Biochemist: A leucine sits at the start of a methionine-rich helix in our target, a cytosolic fatty-acid binding protein domain-containing protein. We have a 64-residue helical minibinder to set against it.

The target sequence is: MATIQQLEGRWRLVDSKGFDDYMKELGVGLTMRKMGAMAKPDCIITLEGQKLNIKTESTLKTTQFSCTLGEKFEETTADGRKTQTVCSFVDGALVQHQEWDGKESTITRKLKDGKLVVECVMNNVTCTRVYEKVE

The starting binder is: QSALERNQADLRELQRELREAQVKHRRVVASGSSAEEAEFLKMMVDLMKKLIREMKAEIRRLLQ

A model of the two together, with the target as the first chain:
Amino acid sequence: MATIQQLEGRWRLVDSKGFDDYMKELGVGLTMRKMGAMAKPDCIITLEGQKLNIKTESTLKTTQFSCTLGEKFEETTADGRKTQTVCSFVDGALVQHQEWDGKESTITRKLKDGKLVVECVMNNVTCTRVYEKVE
Amino acid sequence: QSALERNQADLRELQRELREAQVKHRRVVASGSSAEEAEFLKMMVDLMKKLIREMKAEIRRLLQ
């Protein structure tokens, strides 16, 4: 079972399935979905004690958030939602649960075969994005 | 939904998004509230215009 420290580092997107459908389920407009589909971002995960930072970098946009594991915080997402978010580490996976306007979405990050597998779920829509370690 | 119908629907949605972005850009420029936001909105408007041109070209191709 992977440790949360094994998730730390810089990760580069190498595969994506279902992202347009997930963004559409979130209510993301067509322009931003087209731009999102072209992006090949890096994901930077750092952890210091219980303080988590996740940064997403692309040529078009950089977003990030910081939080304490297990503590609810207000997140401003890349697509502009303001969510009540909790991040926790459960069964080898970093789980980010977002709630806003009576809706919810869960983003799960875990290691599989040395790659970072990110699963985004809203309602019955699932997106899987796979990243490889850079640093 | 056919490729033509899908492209026509996307074009309409993109044109709506362009109009909204142009209004917001003008307001931010007029208020002087944020040079960074004004620059970002101008970039977004330019990208939307490019996408609209591409979609119009594809629609013309599908109508041939």
């Amino acid at each position: 079972m992977a440790t949360i420290q094994q998730l730390e580092g810089r990760w580069r997107l190498v595969d994506s399935k279902g992202f347009d459908d997930y963004m559409k389920e979130l209510g993301v407009g067509l322009t931003m979905r087209k731009m999102g589909a072209m992006a090949k971002p890096d994901c930077i995960i750092t952890l210091e004690g219980q303080k988590l930072n996740i940064k997403t970098e692309s040529t078009l946009k950089t977003t990030q958030f910081s939080c304490t594991l297990g503590e609810k915080f207000e997140e401003t997402t890349a697509d502009g939602r303001k969510t009540q978010t909790v991040c926790s580490f459960v069964d080898g996976a970093l789980v980010q649960h977002q709630e806003w306007d009576g809706k919810e979405s869960t983003i799960t990050r875990k290691l599989k075969d040395g790659k970072l597998v990110v699963e985004c779920v809203m309602n019955n829509v699932t997106c899987t994005r796979v990243y490889e370690k850079v640093e | 939904q056919s490729a033509l119908e899908r492209n026509q629907a996307d074009l309409r949605e993109l044109q709506r998004e362009l109009r909204e972005a142009q209004v917001k850009h003008r307001r931010v420029v007029a208020s002087g509230s944020s040079a960074e936001e004004a620059e970002f909105l101008k970039m977004m408007v330019d990208l939307m215009k490019k996408l609209i041109r591409e979609m119009k070209a594809e629609i013309r191709r599908l109508l041939q």

What will we be judging mutations on?

Structural biologist: Every structure and binding outcome here is computed rather than measured. Each variant is made from, and compared with, the best binder so far, which we call the working design.

Biochemist: What happens with L14->S and E17->Q in the binder's first helix, plus M48->H in its second?

Structural biologist: They are predicted to destabilize the complex. Neither the starting binder nor this variant has a reliable placement on the target, so contacts cannot explain the difference.

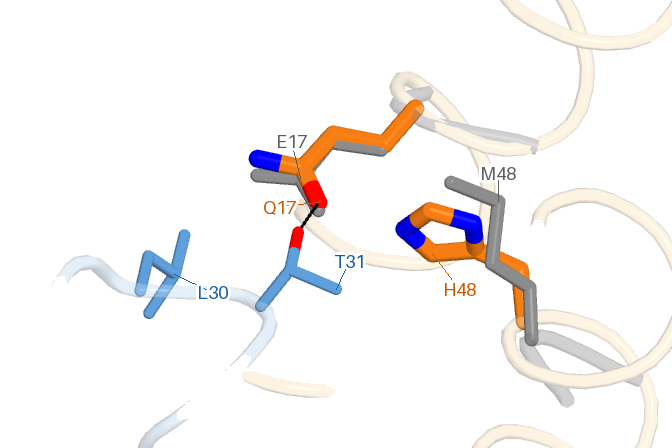
E17->Q and M48->H near target L30 and T31, with the old binder laid onto the new pose; old side chains are gray, new ones orange and target residues blue. These views use one predicted model apiece and draw its polar contacts as dashes; a bond that most other predictions lack is treated as absent in the text.

Biochemist: And L14->H with L51->N, one in each helix?

Structural biologist: Predicted binding diminishes, and the docking stays uncertain. Replacing leucines with polar residues removes hydrophobic surface, and asparagine is a poor helix former, but either explanation is only an inference.

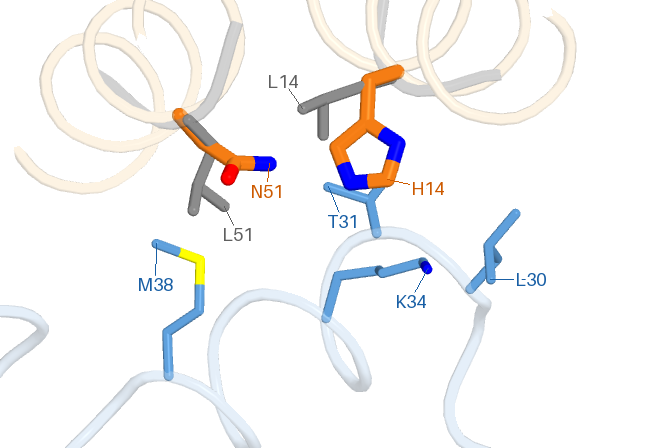
L14->H and L51->N near target L30, T31, K34 and M38, with the old binder laid onto the new pose.

Biochemist: What about making the first helix more hydrophobic, with D10->F and E17->L?

Structural biologist: That pair is also predicted to diminish binding. Trading acids for greasy side chains yields no well-defined interface, and I cannot apportion the loss between them.

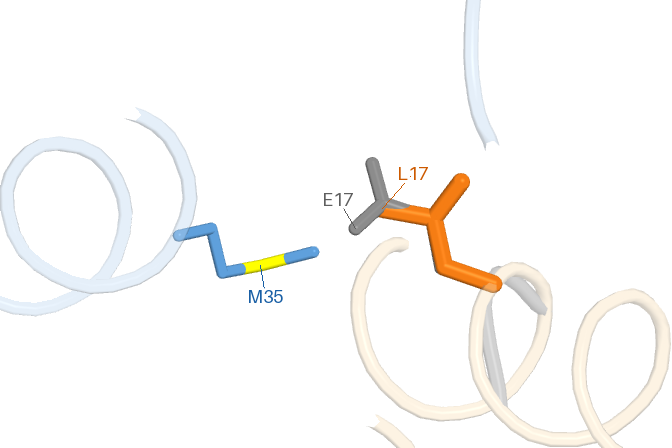
E17->L near target M35, with the old binder superimposed on the new pose.

Biochemist: Suppose the second helix takes M48->Y and L51->Y.

Structural biologist: The complex is predicted to be destabilized. Tyrosines need more room than the residues they replace, though without a dependable pose I cannot point to a clash.

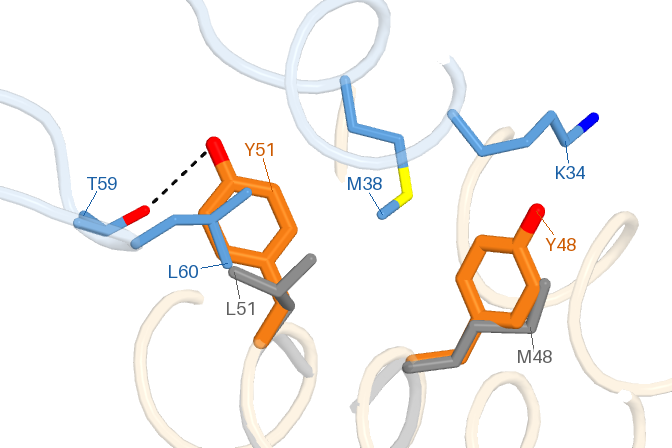
L51->Y and M48->Y near target K34, M38, T59 and L60, with the old binder laid onto the new pose.

Biochemist: How do D10->N, E13->A and E17->K fare?

Structural biologist: Together they are expected to diminish binding. They strip an acidic stripe from the first helix and add a positive charge, but where that face sits remains unresolved.

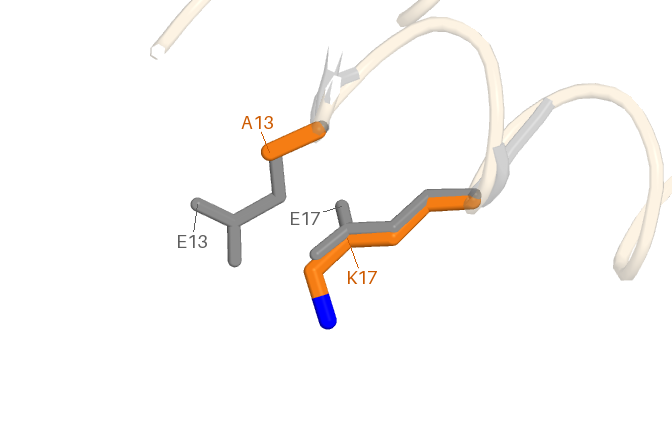
E17->K and E13->A, with the old binder laid onto the new pose and no target residue close enough to draw.

Biochemist: And D10->V, E13->D and M44->Q?

Structural biologist: The prediction is a destabilized complex, again with no trustworthy contacts. Valine and aspartate both suit helices poorly, which might contribute, while the glutamine's effect in the second helix cannot be separated out.

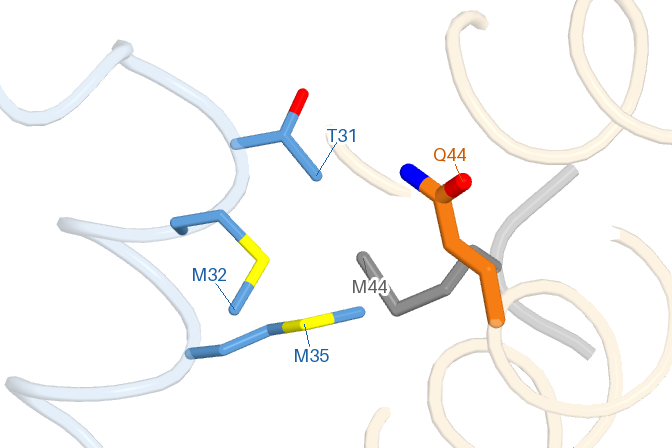
M44->Q beside target T31, M32 and M35.

Biochemist: What does L51->Y do alone?

Structural biologist: It is predicted to diminish binding. In this background, leucine is preferred to the larger aromatic, although the uncertain placement leaves the reason open. The starting binder remains the working design.

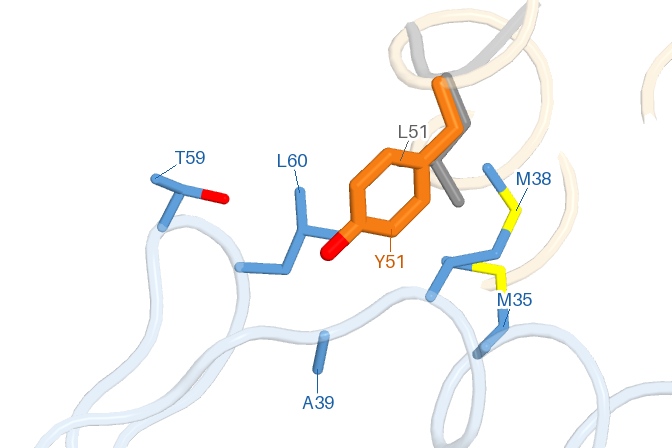
L51->Y near target M35, M38, A39, T59 and L60, with the old binder superimposed on the new pose.

Biochemist: How about E39->R, M44->Q and M48->A, all in the second helix?

Structural biologist: These are predicted to stabilize the complex greatly, and all three enter the working design. A previously ill-defined interface now takes shape. Binder Q44 rests against target M32 and M35, A48 just reaches target T31, and R39 grazes target T59 in a loop.

Perhaps the small alanine lets the helices approach more closely, or the charge reversal helps. This variant cannot tell us which mutation is responsible.

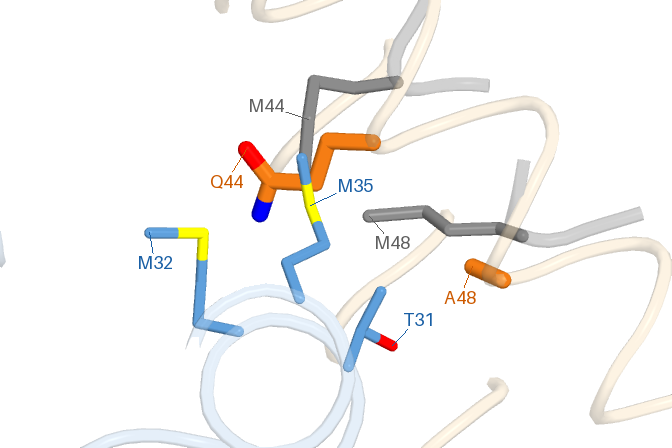
M44->Q and M48->A beside target T31, M32 and M35.

Biochemist: From there, what follows from E17->N and Q44->I?

Structural biologist: Predicted binding diminishes sharply. Binder E17 lies against target G29 and L30, hydrogen-bonding to the backbone of L30 and T31 and to the T31 side chain. N17 keeps those hydrogen-bond partners but packs against T31 instead, while I44 meets the same methionines as Q44. Lost charge or reach at position 17 is a plausible cause, though it is not isolated here.

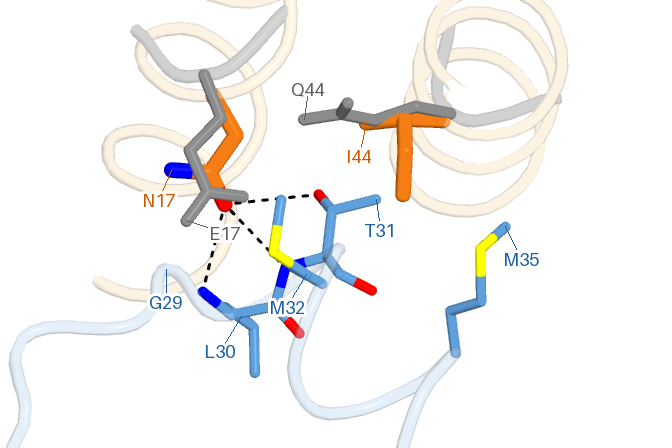
E17->N and Q44->I beside target G29, L30, T31, M32 and M35.

Biochemist: What about E17->R with L47->V?

Structural biologist: They are predicted to destabilize the complex severely. Binder E17 had its hydrogen bonds, and L47 nestled among target T31, K34, M35 and M38, but the variant can no longer be placed reliably. Arginine cannot replace glutamate as a hydrogen-bond acceptor, and valine has less reach than leucine, so both could contribute.

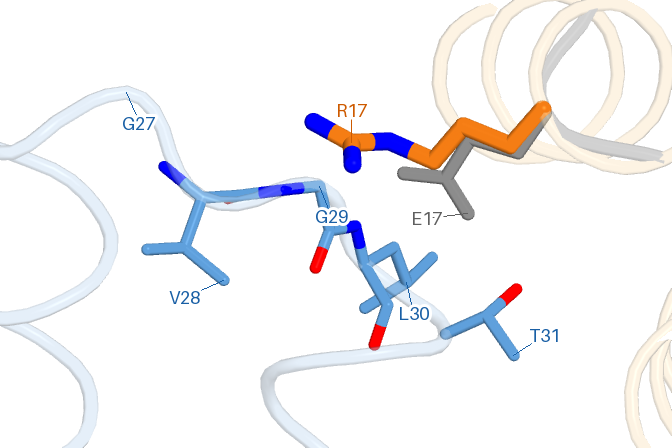
E17->R near target G27, V28, G29, L30 and T31, with the variant laid onto the earlier design's pose.

Biochemist: And E17->T with F40->M?

Structural biologist: Binding is expected to diminish greatly. The binder adopts a different pose, with T17 against target L60, away from the glutamate's former partners. Binder F40 had bridged target M32 and M35 in the helix and K61 in a strand, whereas M40 finds no lasting contact. The variant seems to give up an anchor on each helix.

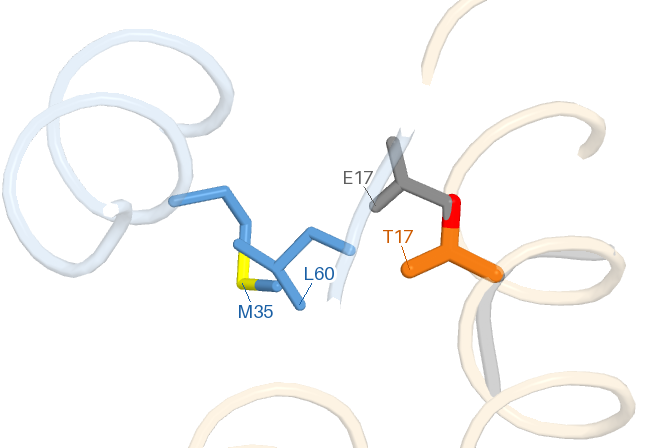
E17->T near target M35 and L60, with the old binder laid onto the new pose.

Biochemist: What if Q44->M puts the original methionine back?

Structural biologist: That is predicted to boost binding greatly, and it joins the working design. Binder M44 keeps the glutamine's contacts with target M32 and M35 and adds T31. A flexible, nonpolar side chain probably suits this methionine patch better than an amide, which is costly to remove from water. It also suggests that the earlier gain came from E39->R, M48->A or both.

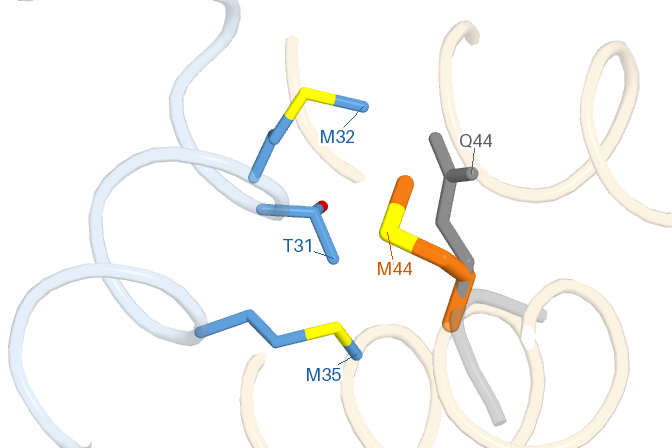
Q44->M beside target T31, M32 and M35.

Biochemist: And M44->L at the same spot?

Structural biologist: Predicted stability is essentially unchanged. Leucine meets target T31, M32 and M35 just as methionine does, so nonpolar character seems to matter more than the sulfur. The working design keeps M44.

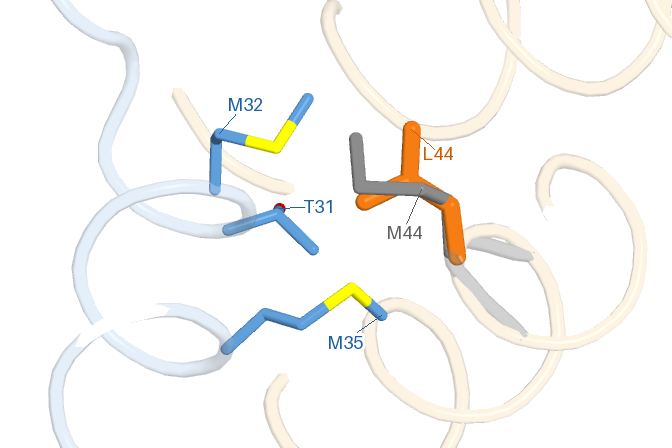
M44->L beside target T31, M32 and M35.

Biochemist: What do E13->Q and L47->M do together?

Structural biologist: They are predicted to stabilize the complex, and both are carried forward. Binder Q13 still leans on target L30 but loses the hydrogen bond that E13 made to its backbone. Binder M47 retains target T31, M35 and M38 while giving up K34, and M44 no longer touches target T31.

Those losses do not explain a gain. Methionine might mold better to the patch, but neither mutation appears alone.

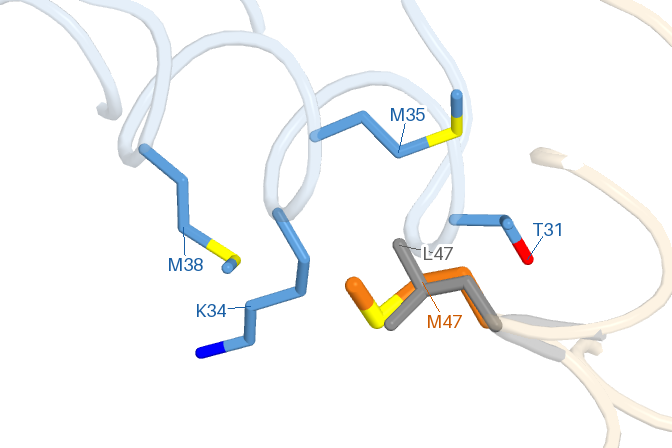
L47->M beside target T31, K34, M35 and M38.

Biochemist: How does the combination of E17->F, F40->Y and A48->L behave?

Structural biologist: A large destabilization is predicted, along with a different pose. Binder F17 meets target L60 in place of G29, L30 and T31. Where F40 packed against target M32, M35, L60 and K61, Y40 hydrogen-bonds to the backbone of target M38. Position 48 moves from target T31 to M35. Lost hydrogen bonds at 17 or extra bulk at any of these positions could have displaced the binder.

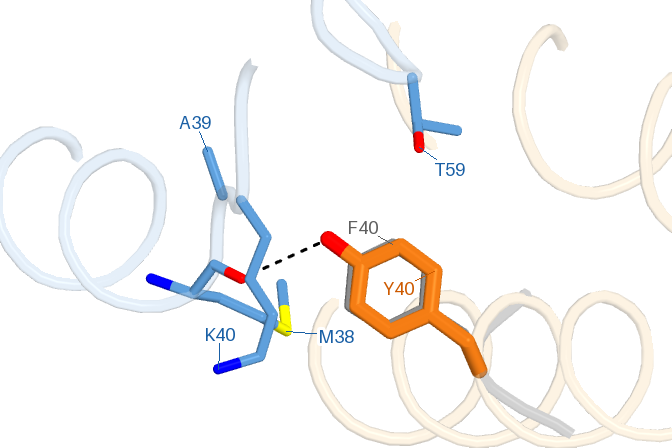
F40->Y near target M38, A39, K40 and T59, with the old binder superimposed on the new pose.

Biochemist: What about E17->Q by itself?

Structural biologist: It is predicted to diminish binding drastically. The glutamate's network around target G29, L30 and T31 gives way to an uncertain docking. Glutamine is almost the same size, which points to the carboxylate itself. Backbone NH groups at the start of a helix lack partners within that helix, and a negatively charged acceptor caps them well. That would fit the losses with every other replacement of E17, although those came with additional mutations.

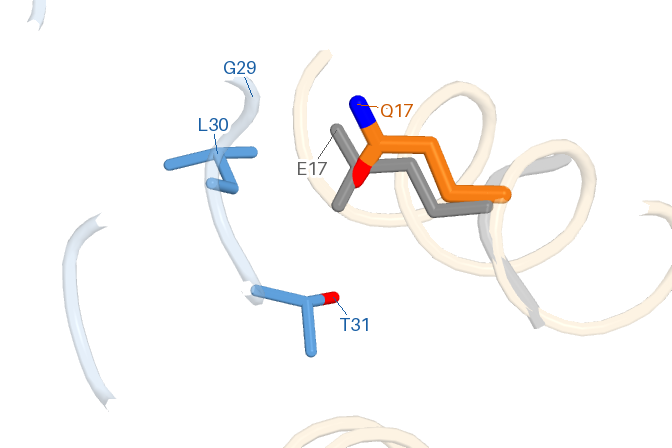
E17->Q near target G29, L30 and T31, with the variant laid onto the earlier design's pose.

Biochemist: And E36->T, early in the second helix?

Structural biologist: Modelled binding stays about level. Binder E36 only brushes target T62 in a strand, and threonine makes no persistent contact, so there appears to be little to lose. E36 stays.

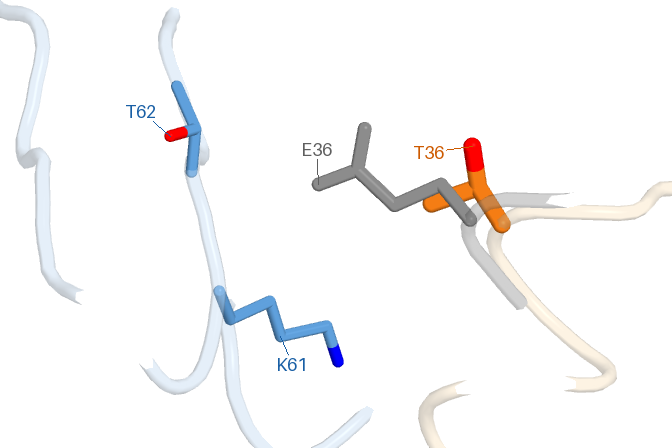
E36->T near target K61 and T62.

Biochemist: What does E36->Q give?

Structural biologist: It is predicted neither to stabilize nor to destabilize the complex appreciably, so it is not adopted. In place of that glancing contact, Q36 lies against target K61 and hydrogen-bonds to the backbone of T62. At the rim of an interface, such a bond may merely replace one with water.

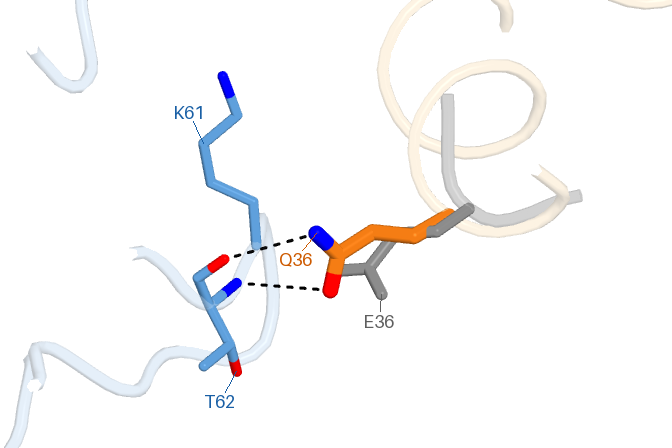
E36->Q beside target K61 and T62.

Biochemist: Which design comes out best overall?

Structural biologist: The working design carrying E13->Q, E39->R, L47->M and M48->A. It is predicted to bind far better than the start, with a confidently modelled interface.

Its sequence is: QSALERNQADLRQLQRELREAQVKHRRVVASGSSAEEARFLKMMVDMAKKLIREMKAEIRRLLQ

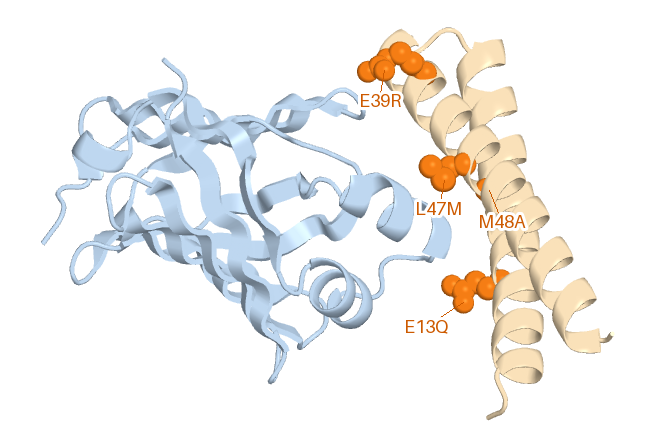
The whole final complex, with the target pale blue, the binder pale orange and side chains that differ from the start as orange spheres.

Biochemist: So what does this target want from a binder?

Structural biologist: The predictions favor a charged cap beside a hydrophobic face. On the binder's first helix, glutamate at 17 caps the target helix at L30 and T31, while binder D10, Q13 and L14 gather around that same leucine.

On the second helix, they favor keeping F40, which spans target M32, M35, L60 and K61, with binder M43 also against L60. Position 44 does best with methionine or leucine facing target M32 and M35. The best design adds flexible M47 against target T31, M35 and M38, small A48 against T31, and L51 against K34. It also carries R39, although the individual contributions of positions 13, 39, 40, 47 and 48 remain unresolved. Position 36 tolerates both alternatives tried.

The predictions argue most clearly against replacing E17, even with glutamine, and against a polar amide at 44. More tentatively, they discourage altering F40 or adding bulk at 48 and 51.